Interviewer: The target is a DUF6966 domain-containing protein from Rathayibacter, possibly a single domain of it, with this sequence: MSIDIMRETLRSLEELFISGKDNFWASVMHSLLNELDASLHPEDISNLSRKIIHMYGGMGTFGDAIIYSNGKYPRELNNDLSLLRTQLYKIANHLA

The starting design is a minibinder with this sequence: MKLPKFDREIALDALKGQAEYFKKISDNDEFVENAEMFLNNMRRFAGYVKSFKDLESLVKRFKRLKDSGEEVSKEDKKELISIIEKMIEELEQ

Computed backbone of the complex, before any changes:
């Protein structure tokens, strides 16, 4: 249940970043999905979750990512980003 | 000076995907725009990757070419991929 929520959240984030042409973060989301799908043990999930949490405050600065498209701030995409980012943080903290 | 484990893993995840994406971009304006975004995203890692200065120089050249109405050469595109590969090698050492 919780792992399925994480998977769907990461997939939605990847799609969002692709739509916003942010290939840096889209690539990170894609790799995290592959890592989640390759996880065999609870320790793998916990380690992945701690890596995700680190993205919000470490060198990554995922928490501050914004989407600009064609020189504009697409409000709807960034609202979705904010919601999905909050959801990902909650589930990563639950699974860490 | 070593990059913490998770920061290194995140950088590697981004670098490998970015290299593949650059290979697929045919439009010159899109290529330059993505290169500038890539440089900006990599800036936080500048102190940990010796190749960052090479990337910065190359992207500045791309911007000058675009501003002059010129296209990035095939050789310059290959150089960008080579720099990314060097960054990956540096982080995987």
């Amino acid at each position: 249940m919780s792992i399925d929520i994480m998977r769907e959240t990461l997939r939605s984030l990847e799609e969002l970043f692709i739509s916003g042409k942010d290939n840096f973060w889209a690539s990170v989301m894609h790799s995290l999905l592959n890592e989640l799908d390759a996880s065999l043990h609870p320790e793998d999930i916990s380690n992945l979750s701690r890596k995700i949490i680190h993205m919000y405050g470490g060198m990554g600065t995922f928490g501050d990512a914004i989407i600009y498209s064609n020189g504009k701030y697409p409000r709807e995409l960034n609202n979705d980003l904010s919601l999905l980012r909050t959801q990902l943080y909650k589930i990563a903290n639950h699974l860490a | 000076m070593k990059l913490p484990k998770f920061d290194r893993e995140i950088a590697l995840d981004a670098l490998k995907g970015q290299a593949e994406y650059f290979k697929k971009i045919s439009d010159n304006d899109e290529f330059v725009e993505n290169a500038e975004m890539f440089l900006n995203n990599m800036r936080r890692f500048a102190g940990y990757v010796k190749s960052f200065k090479d990337l910065e120089s190359l992207v500045k050249r791309f911007k000058r070419l675009k501003d002059s109405g010129e296209e990035v050469s095939k050789e310059d595109k290959k150089e960008l991929i080579s720099i990314i590969e060097k960054m990956i090698e540096e982080l995987e050492q």

Where do the two meet?

Designer: The binder's first two helices and nearby loops cover a mostly helical site. The target offers hydrophobic side chains at Phe24, Val28, Met55 and Met59, a polar stretch from Lys21 to Asn23, and a basic patch around Arg50, Lys51 and His54. All the structures and binding changes here are computed, not measured.

Interviewer: The first step changes the binder's Met37 to Gln, in the second helix. What happens?

Designer: Predicted binding is essentially unchanged. Methionine only grazes the target's Lys21 and Asp22, while glutamine rests against Asp22 and hydrogen bonds to it. The new bond may just repay the cost of taking both groups out of water. Met37 stays.

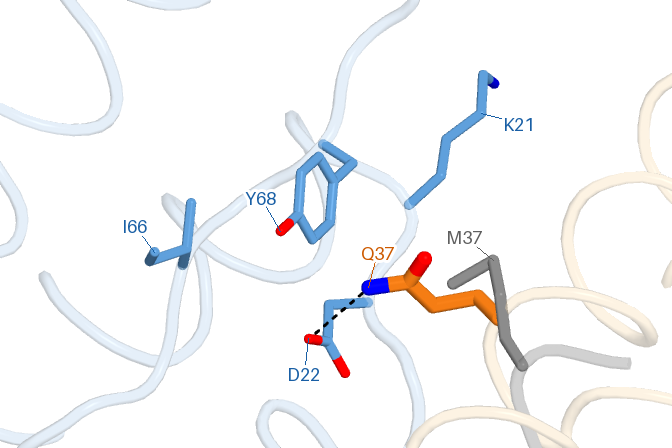
Met37 to Gln near the target's Lys21 and Asp22, with the old side chain gray, the new one orange and target residues blue. Each close-up shows one of several predicted models, with close polar atoms joined by dashes; the discussion ignores those that don't recur across predictions.

Interviewer: And Arg44 to His, further along that helix?

Designer: It makes little difference to predicted binding. Arginine hydrogen bonds to the target's Thr61 and Met59 backbone, and lies against Gly60. The shorter histidine keeps only the Gly60 contact, while the binder's Ile10 picks up the target's Lys51. Those hydrogen bonds seem to add little overall, but Arg44 is retained.

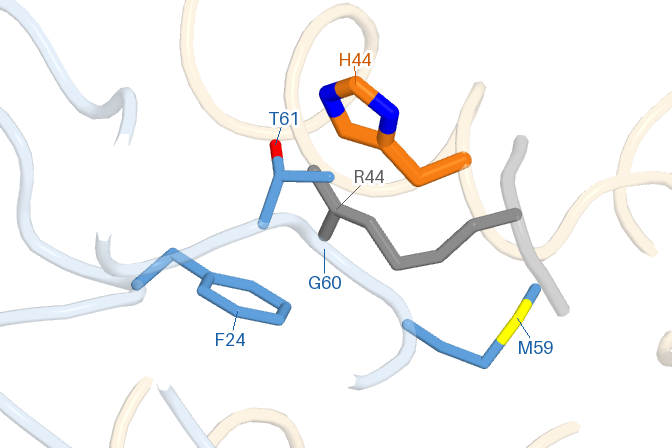
Arg44 to His beside the target's Met59, Gly60 and Thr61.

Interviewer: What about its neighbour, Phe45 to Tyr?

Designer: That mutation is expected to enhance affinity. Phenylalanine touches the target's Phe24 and Met59, whereas tyrosine touches only Phe24 in this model. Its hydroxyl might suit a partly exposed position, though the contacts don't explain the gain. This becomes the best design so far.

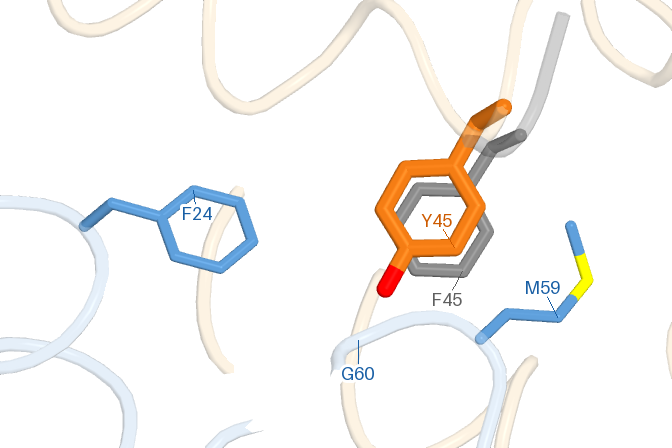
Phe45 to Tyr with the target's Phe24 and Met59.

Interviewer: How does Phe6 to Ile fare, in the first helix?

Designer: Predicted binding is reduced. The ring lies against the target's Arg50, Lys51 and His54, and isoleucine loses Arg50, although the binder's Asp13 gains a hydrogen bond to the target's Ser31. Arginine and lysine have long carbon stems that a flat ring can probably cover better. Phe6 stays.

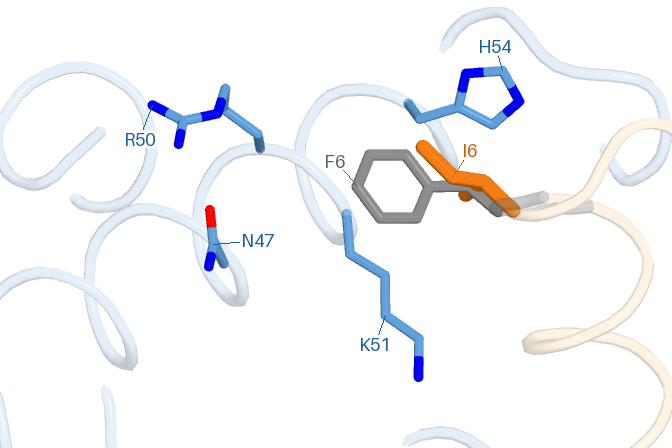
Phe6 to Ile beside the target's Arg50, Lys51 and His54.

Interviewer: Next come Ala11 to Val and Tyr21 to Phe together, both in the first helix.

Designer: The pair is expected to reduce affinity and is dropped. Neither residue at position 11 makes steady contact, and either ring at 21 meets the target's Asn23. Elsewhere, the binder gains contacts with the target's Trp25 and Val28, but its Tyr45 leaves the target's Phe24, and its Gln18 loses a backbone-mediated hydrogen bond with the target's Ser27. Either the added bulk or the missing hydroxyl could be responsible.

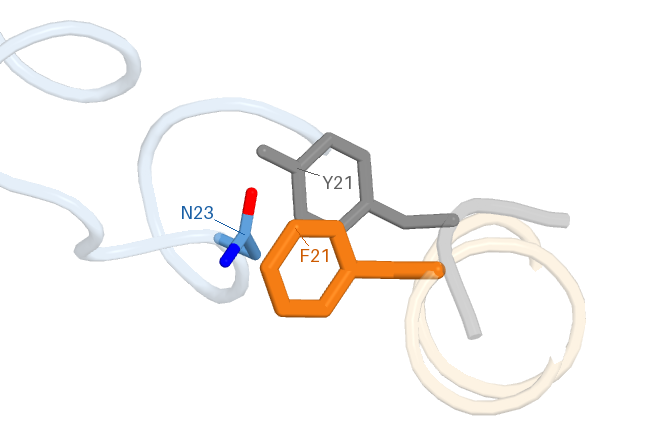
Tyr21 to Phe next to the target's Asn23.

Interviewer: And Glu9 to Asn, also in that helix, with Tyr21 to Ala?

Designer: Predicted binding is greatly reduced, so neither is kept. The neutral, shorter asparagine gives up Glu9's salt bridge to the target's Lys51, while alanine still touches the target's Asn23. The binder's Phe6 and Gln18 also lose contacts, though its Asp13 and Glu33 gain some. The broken salt bridge is a plausible cause, but this step can't separate the mutations.

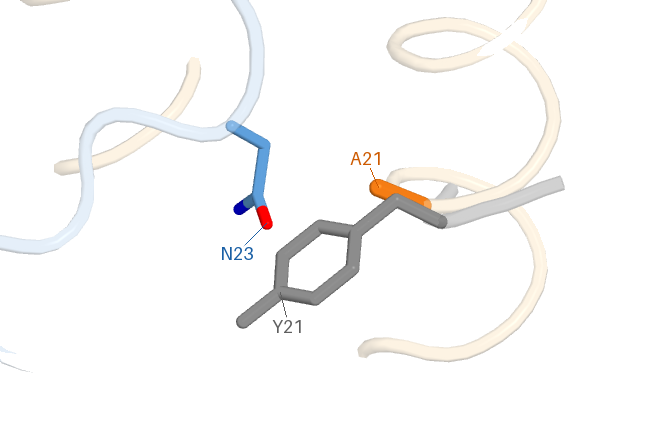
Tyr21 to Ala next to the target's Asn23.

Interviewer: What comes of Asp13 to Ala with Tyr21 to His?

Designer: Together they are expected to enhance affinity. Asp13, in the first helix, touches the target's Ser31 and forms a salt bridge with Lys51, but also sits near the target's negatively charged Glu35. Alanine sheds both the bridge and the repulsion, just brushing Ser27 and Ser31. Histidine keeps the contact with the target's Asn23, and the binder's Ile10 now reaches Lys51. Relief of repulsion may help, though neither mutation can take the credit alone. Both join the best design so far.

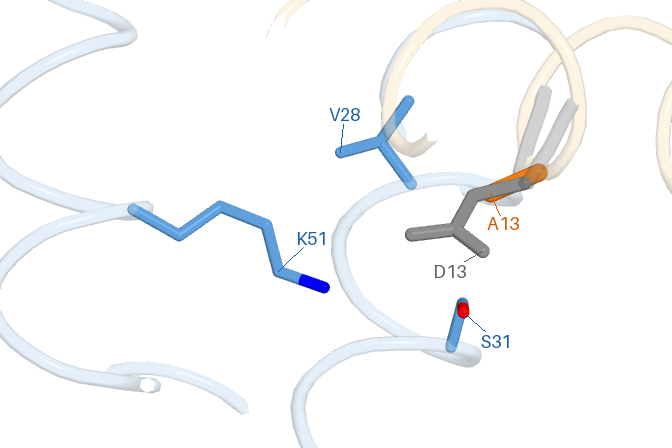
Asp13 to Ala near the target's Val28, Ser31 and Lys51.

Interviewer: Back in the second helix, what does Asn41 to Lys do?

Designer: It improves predicted binding and is carried forward. Asparagine hydrogen bonds to the target's Asp22 and leans on Phe24. Lysine keeps the Phe24 contact and forms a salt bridge with Asp22, although the binder's Met37 loses touch with the target's Lys21. A carbon chain with a positive tip appears well matched to an aromatic ring beside an acid.

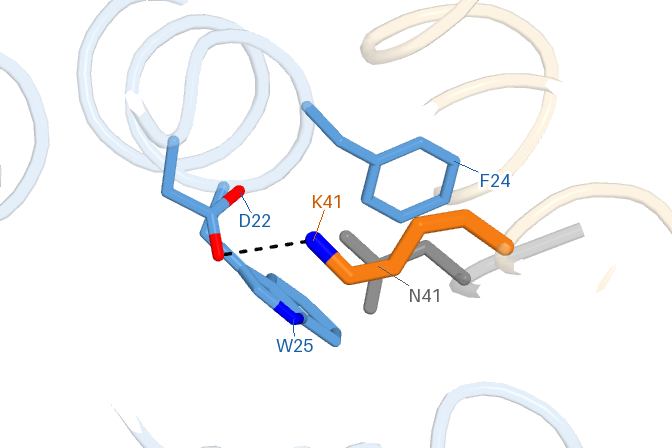
Asn41 to Lys with the target's Asp22 and Phe24.

Interviewer: Then Ile10 to Val in the first helix, with Tyr48 to Ile in a loop?

Designer: Predicted binding is reduced, and both are set aside. Valine still meets the target's Val28, Lys51 and Met55, and isoleucine still meets its Met59. The binder's His21 gains a hydrogen bond to the target's Asn23, but its Gln18, Glu30 and Asn34 lose polar links to the target's Ser27 and Lys21. Smaller side chains may fit less snugly, though which mutation matters is unclear.

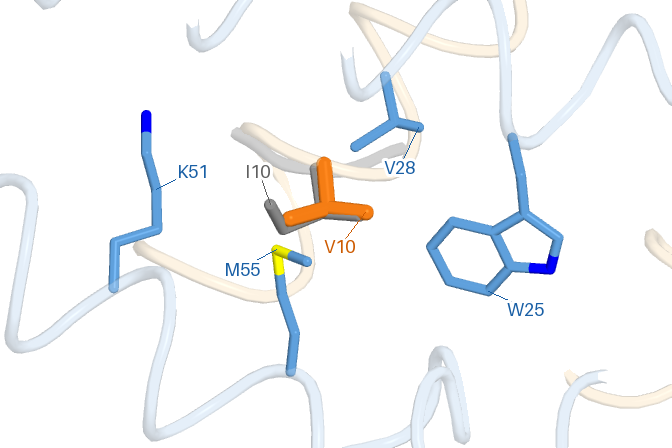
Ile10 to Val among the target's Val28, Lys51 and Met55.

Interviewer: What about Phe6 to Pro?

Designer: It is expected to reduce affinity, so it isn't kept. Phenylalanine by now spans the target's Asn47, Arg50, Lys51 and His54, and proline reaches only His54. The binder's Gln18 and Asn34 lose contacts too. Lost coverage is a likely cause, and proline may also disturb the helix.

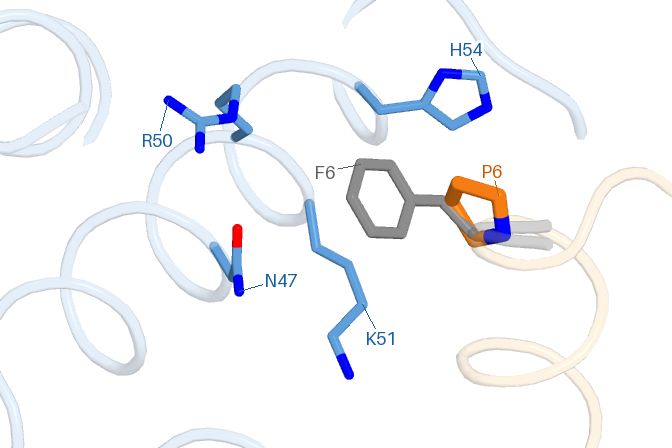
Phe6 to Pro near the target's Asn47, Arg50, Lys51 and His54.

Interviewer: And Phe6 to Trp?

Designer: Predicted binding stays about level. Tryptophan covers the target's Arg50, Lys51 and His54 but misses Asn47, and the binder's Ile10 slips off Lys51. The larger ring seems tolerated without adding anything, so Phe6 remains.

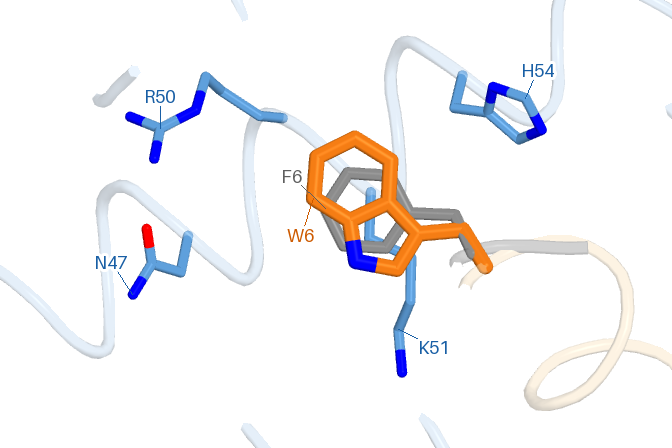
Phe6 to Trp beside the target's Arg50, Lys51 and His54.

Interviewer: Phe6 to Tyr?

Designer: No real change in affinity is expected, and Phe6 again stays. Tyrosine likewise misses the target's Asn47 and holds the other three. Every aromatic tried here reaches Arg50, unlike isoleucine and proline, which suggests that a broad ring is what counts.

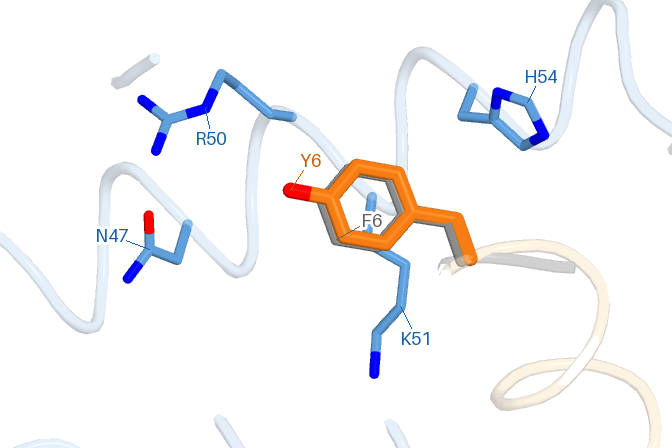
Phe6 to Tyr beside the target's Arg50, Lys51 and His54.

Interviewer: How does His21 to Leu turn out?

Designer: Predicted binding falls sharply, so histidine is kept. Leucine still touches the target's Asn23, and the binder's Tyr45 regains contact with the target's Phe24. However, the binder's Gln18 loses the target's Phe24 and Ser27, and its Glu30 loses a salt bridge to the target's Lys21. This polar edge may prefer a ring that can hydrogen bond, which also fits the paired steps with phenylalanine and alanine.

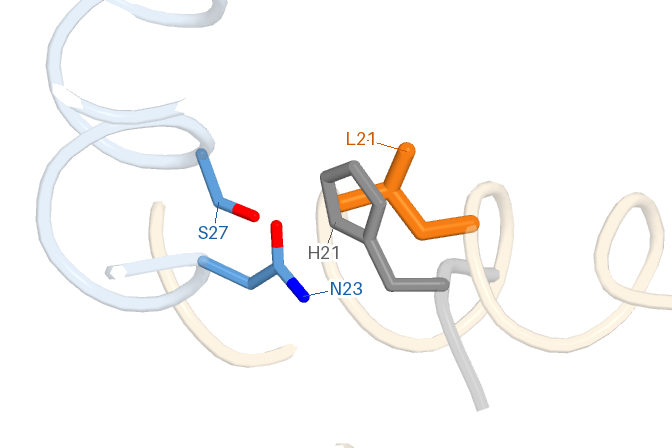
His21 to Leu near the target's Asn23 and Ser27.

Interviewer: What does Glu9 to Ala do?

Designer: It is expected to reduce affinity. Glutamate lies along the target's Lys51 and pairs with its charge, while alanine hardly reaches it. No other contact changes, which points to that pairing being useful. Glu9 stays.

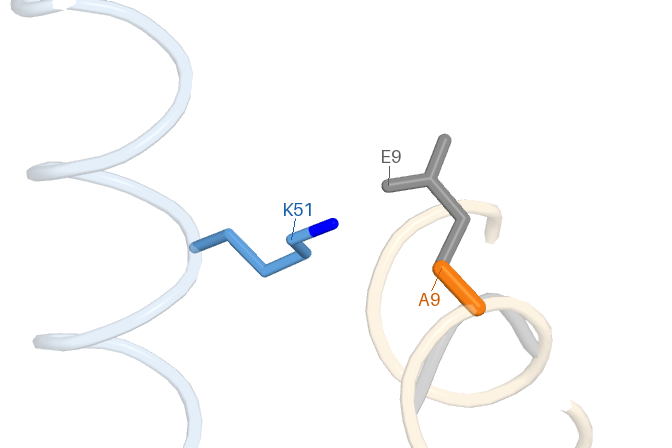
Glu9 to Ala opposite the target's Lys51.

Interviewer: And Leu3 to Phe, in the opening loop, with Ile10 to Val?

Designer: Predicted binding is much reduced, and neither goes forward. Leucine nestles against the target's Met59, but phenylalanine finds no steady partner. Valine keeps the target's Val28 and Met55 and trades Lys51 for Trp25. Losing the Met59 contact may hurt, but valine is never tried alone, so its share is unknown.

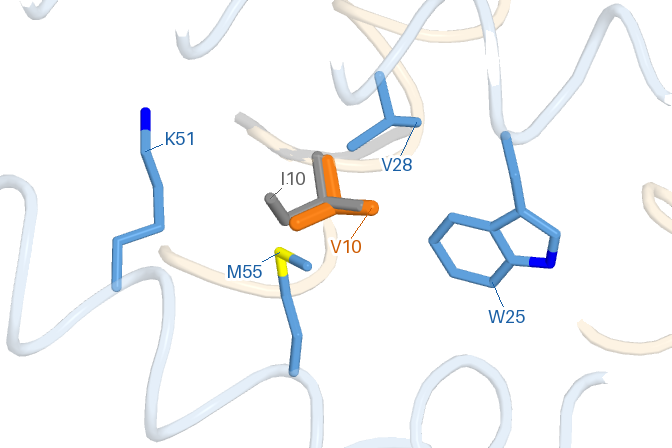
Ile10 to Val with the target's Trp25, Val28, Lys51 and Met55.

Interviewer: What about Glu9 to Thr?

Designer: A large loss of affinity is expected, so glutamate remains. Threonine only skims the target's Lys51, and the salt bridge goes. The binder's Gln18, Glu30 and Asn34 also lose their links to the target's Ser27 and Lys21. Threonine's branched side chain is less comfortable in a helix than alanine's, which might explain the greater loss.

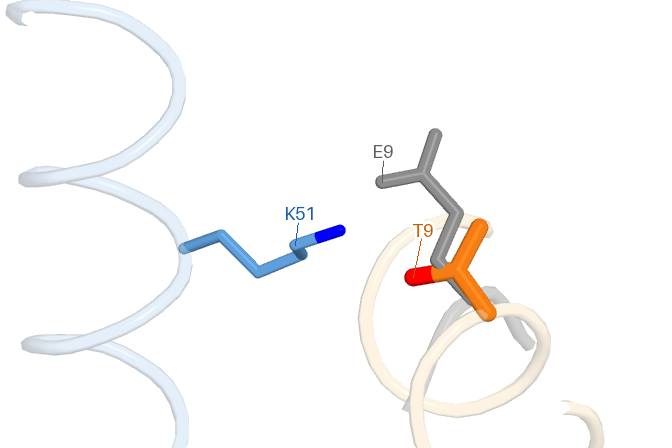
Glu9 to Thr opposite the target's Lys51.

Interviewer: Which design is best overall?

Designer: The one carrying Asp13 to Ala, Tyr21 to His, Asn41 to Lys and Phe45 to Tyr. Its predicted binding is greatly improved over the start, and its interface is modelled with confidence. Its sequence is: MKLPKFDREIALAALKGQAEHFKKISDNDEFVENAEMFLNKMRRYAGYVKSFKDLESLVKRFKRLKDSGEEVSKEDKKELISIIEKMIEELEQ

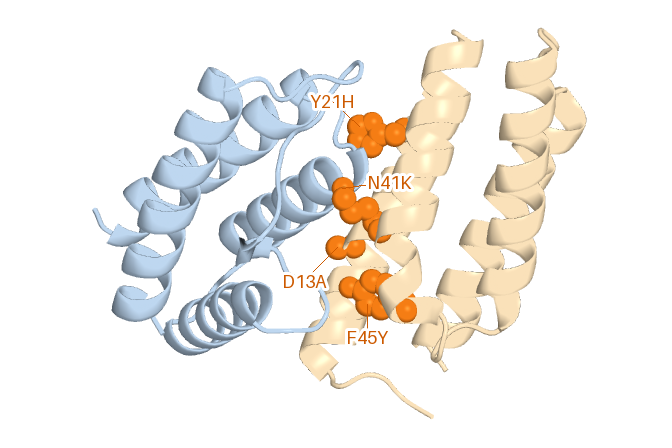
The final complex, with the target pale blue, the binder pale orange and the side chains that differ from the start as orange spheres.

Interviewer: So what does this target want from a binder?

Designer: The predictions favor an aromatic at binder position 6, across the target's Arg50, Lys51 and His54, and charge partners at two places: Glu9 for the target's Lys51 and Lys41 for its Asp22. They favor a polar ring such as histidine at 21, beside the target's Asn23, and tyrosine over phenylalanine at 45. On evidence from paired mutations only, they also favor alanine at 13, isoleucine at 10 against the target's Val28 and Met55, and Leu3 and Tyr48 around its Met59. Positions 37 and 44 each tolerate the one alternative tried. They argue against isoleucine or proline at 6, short neutral side chains at 9, and leucine at 21.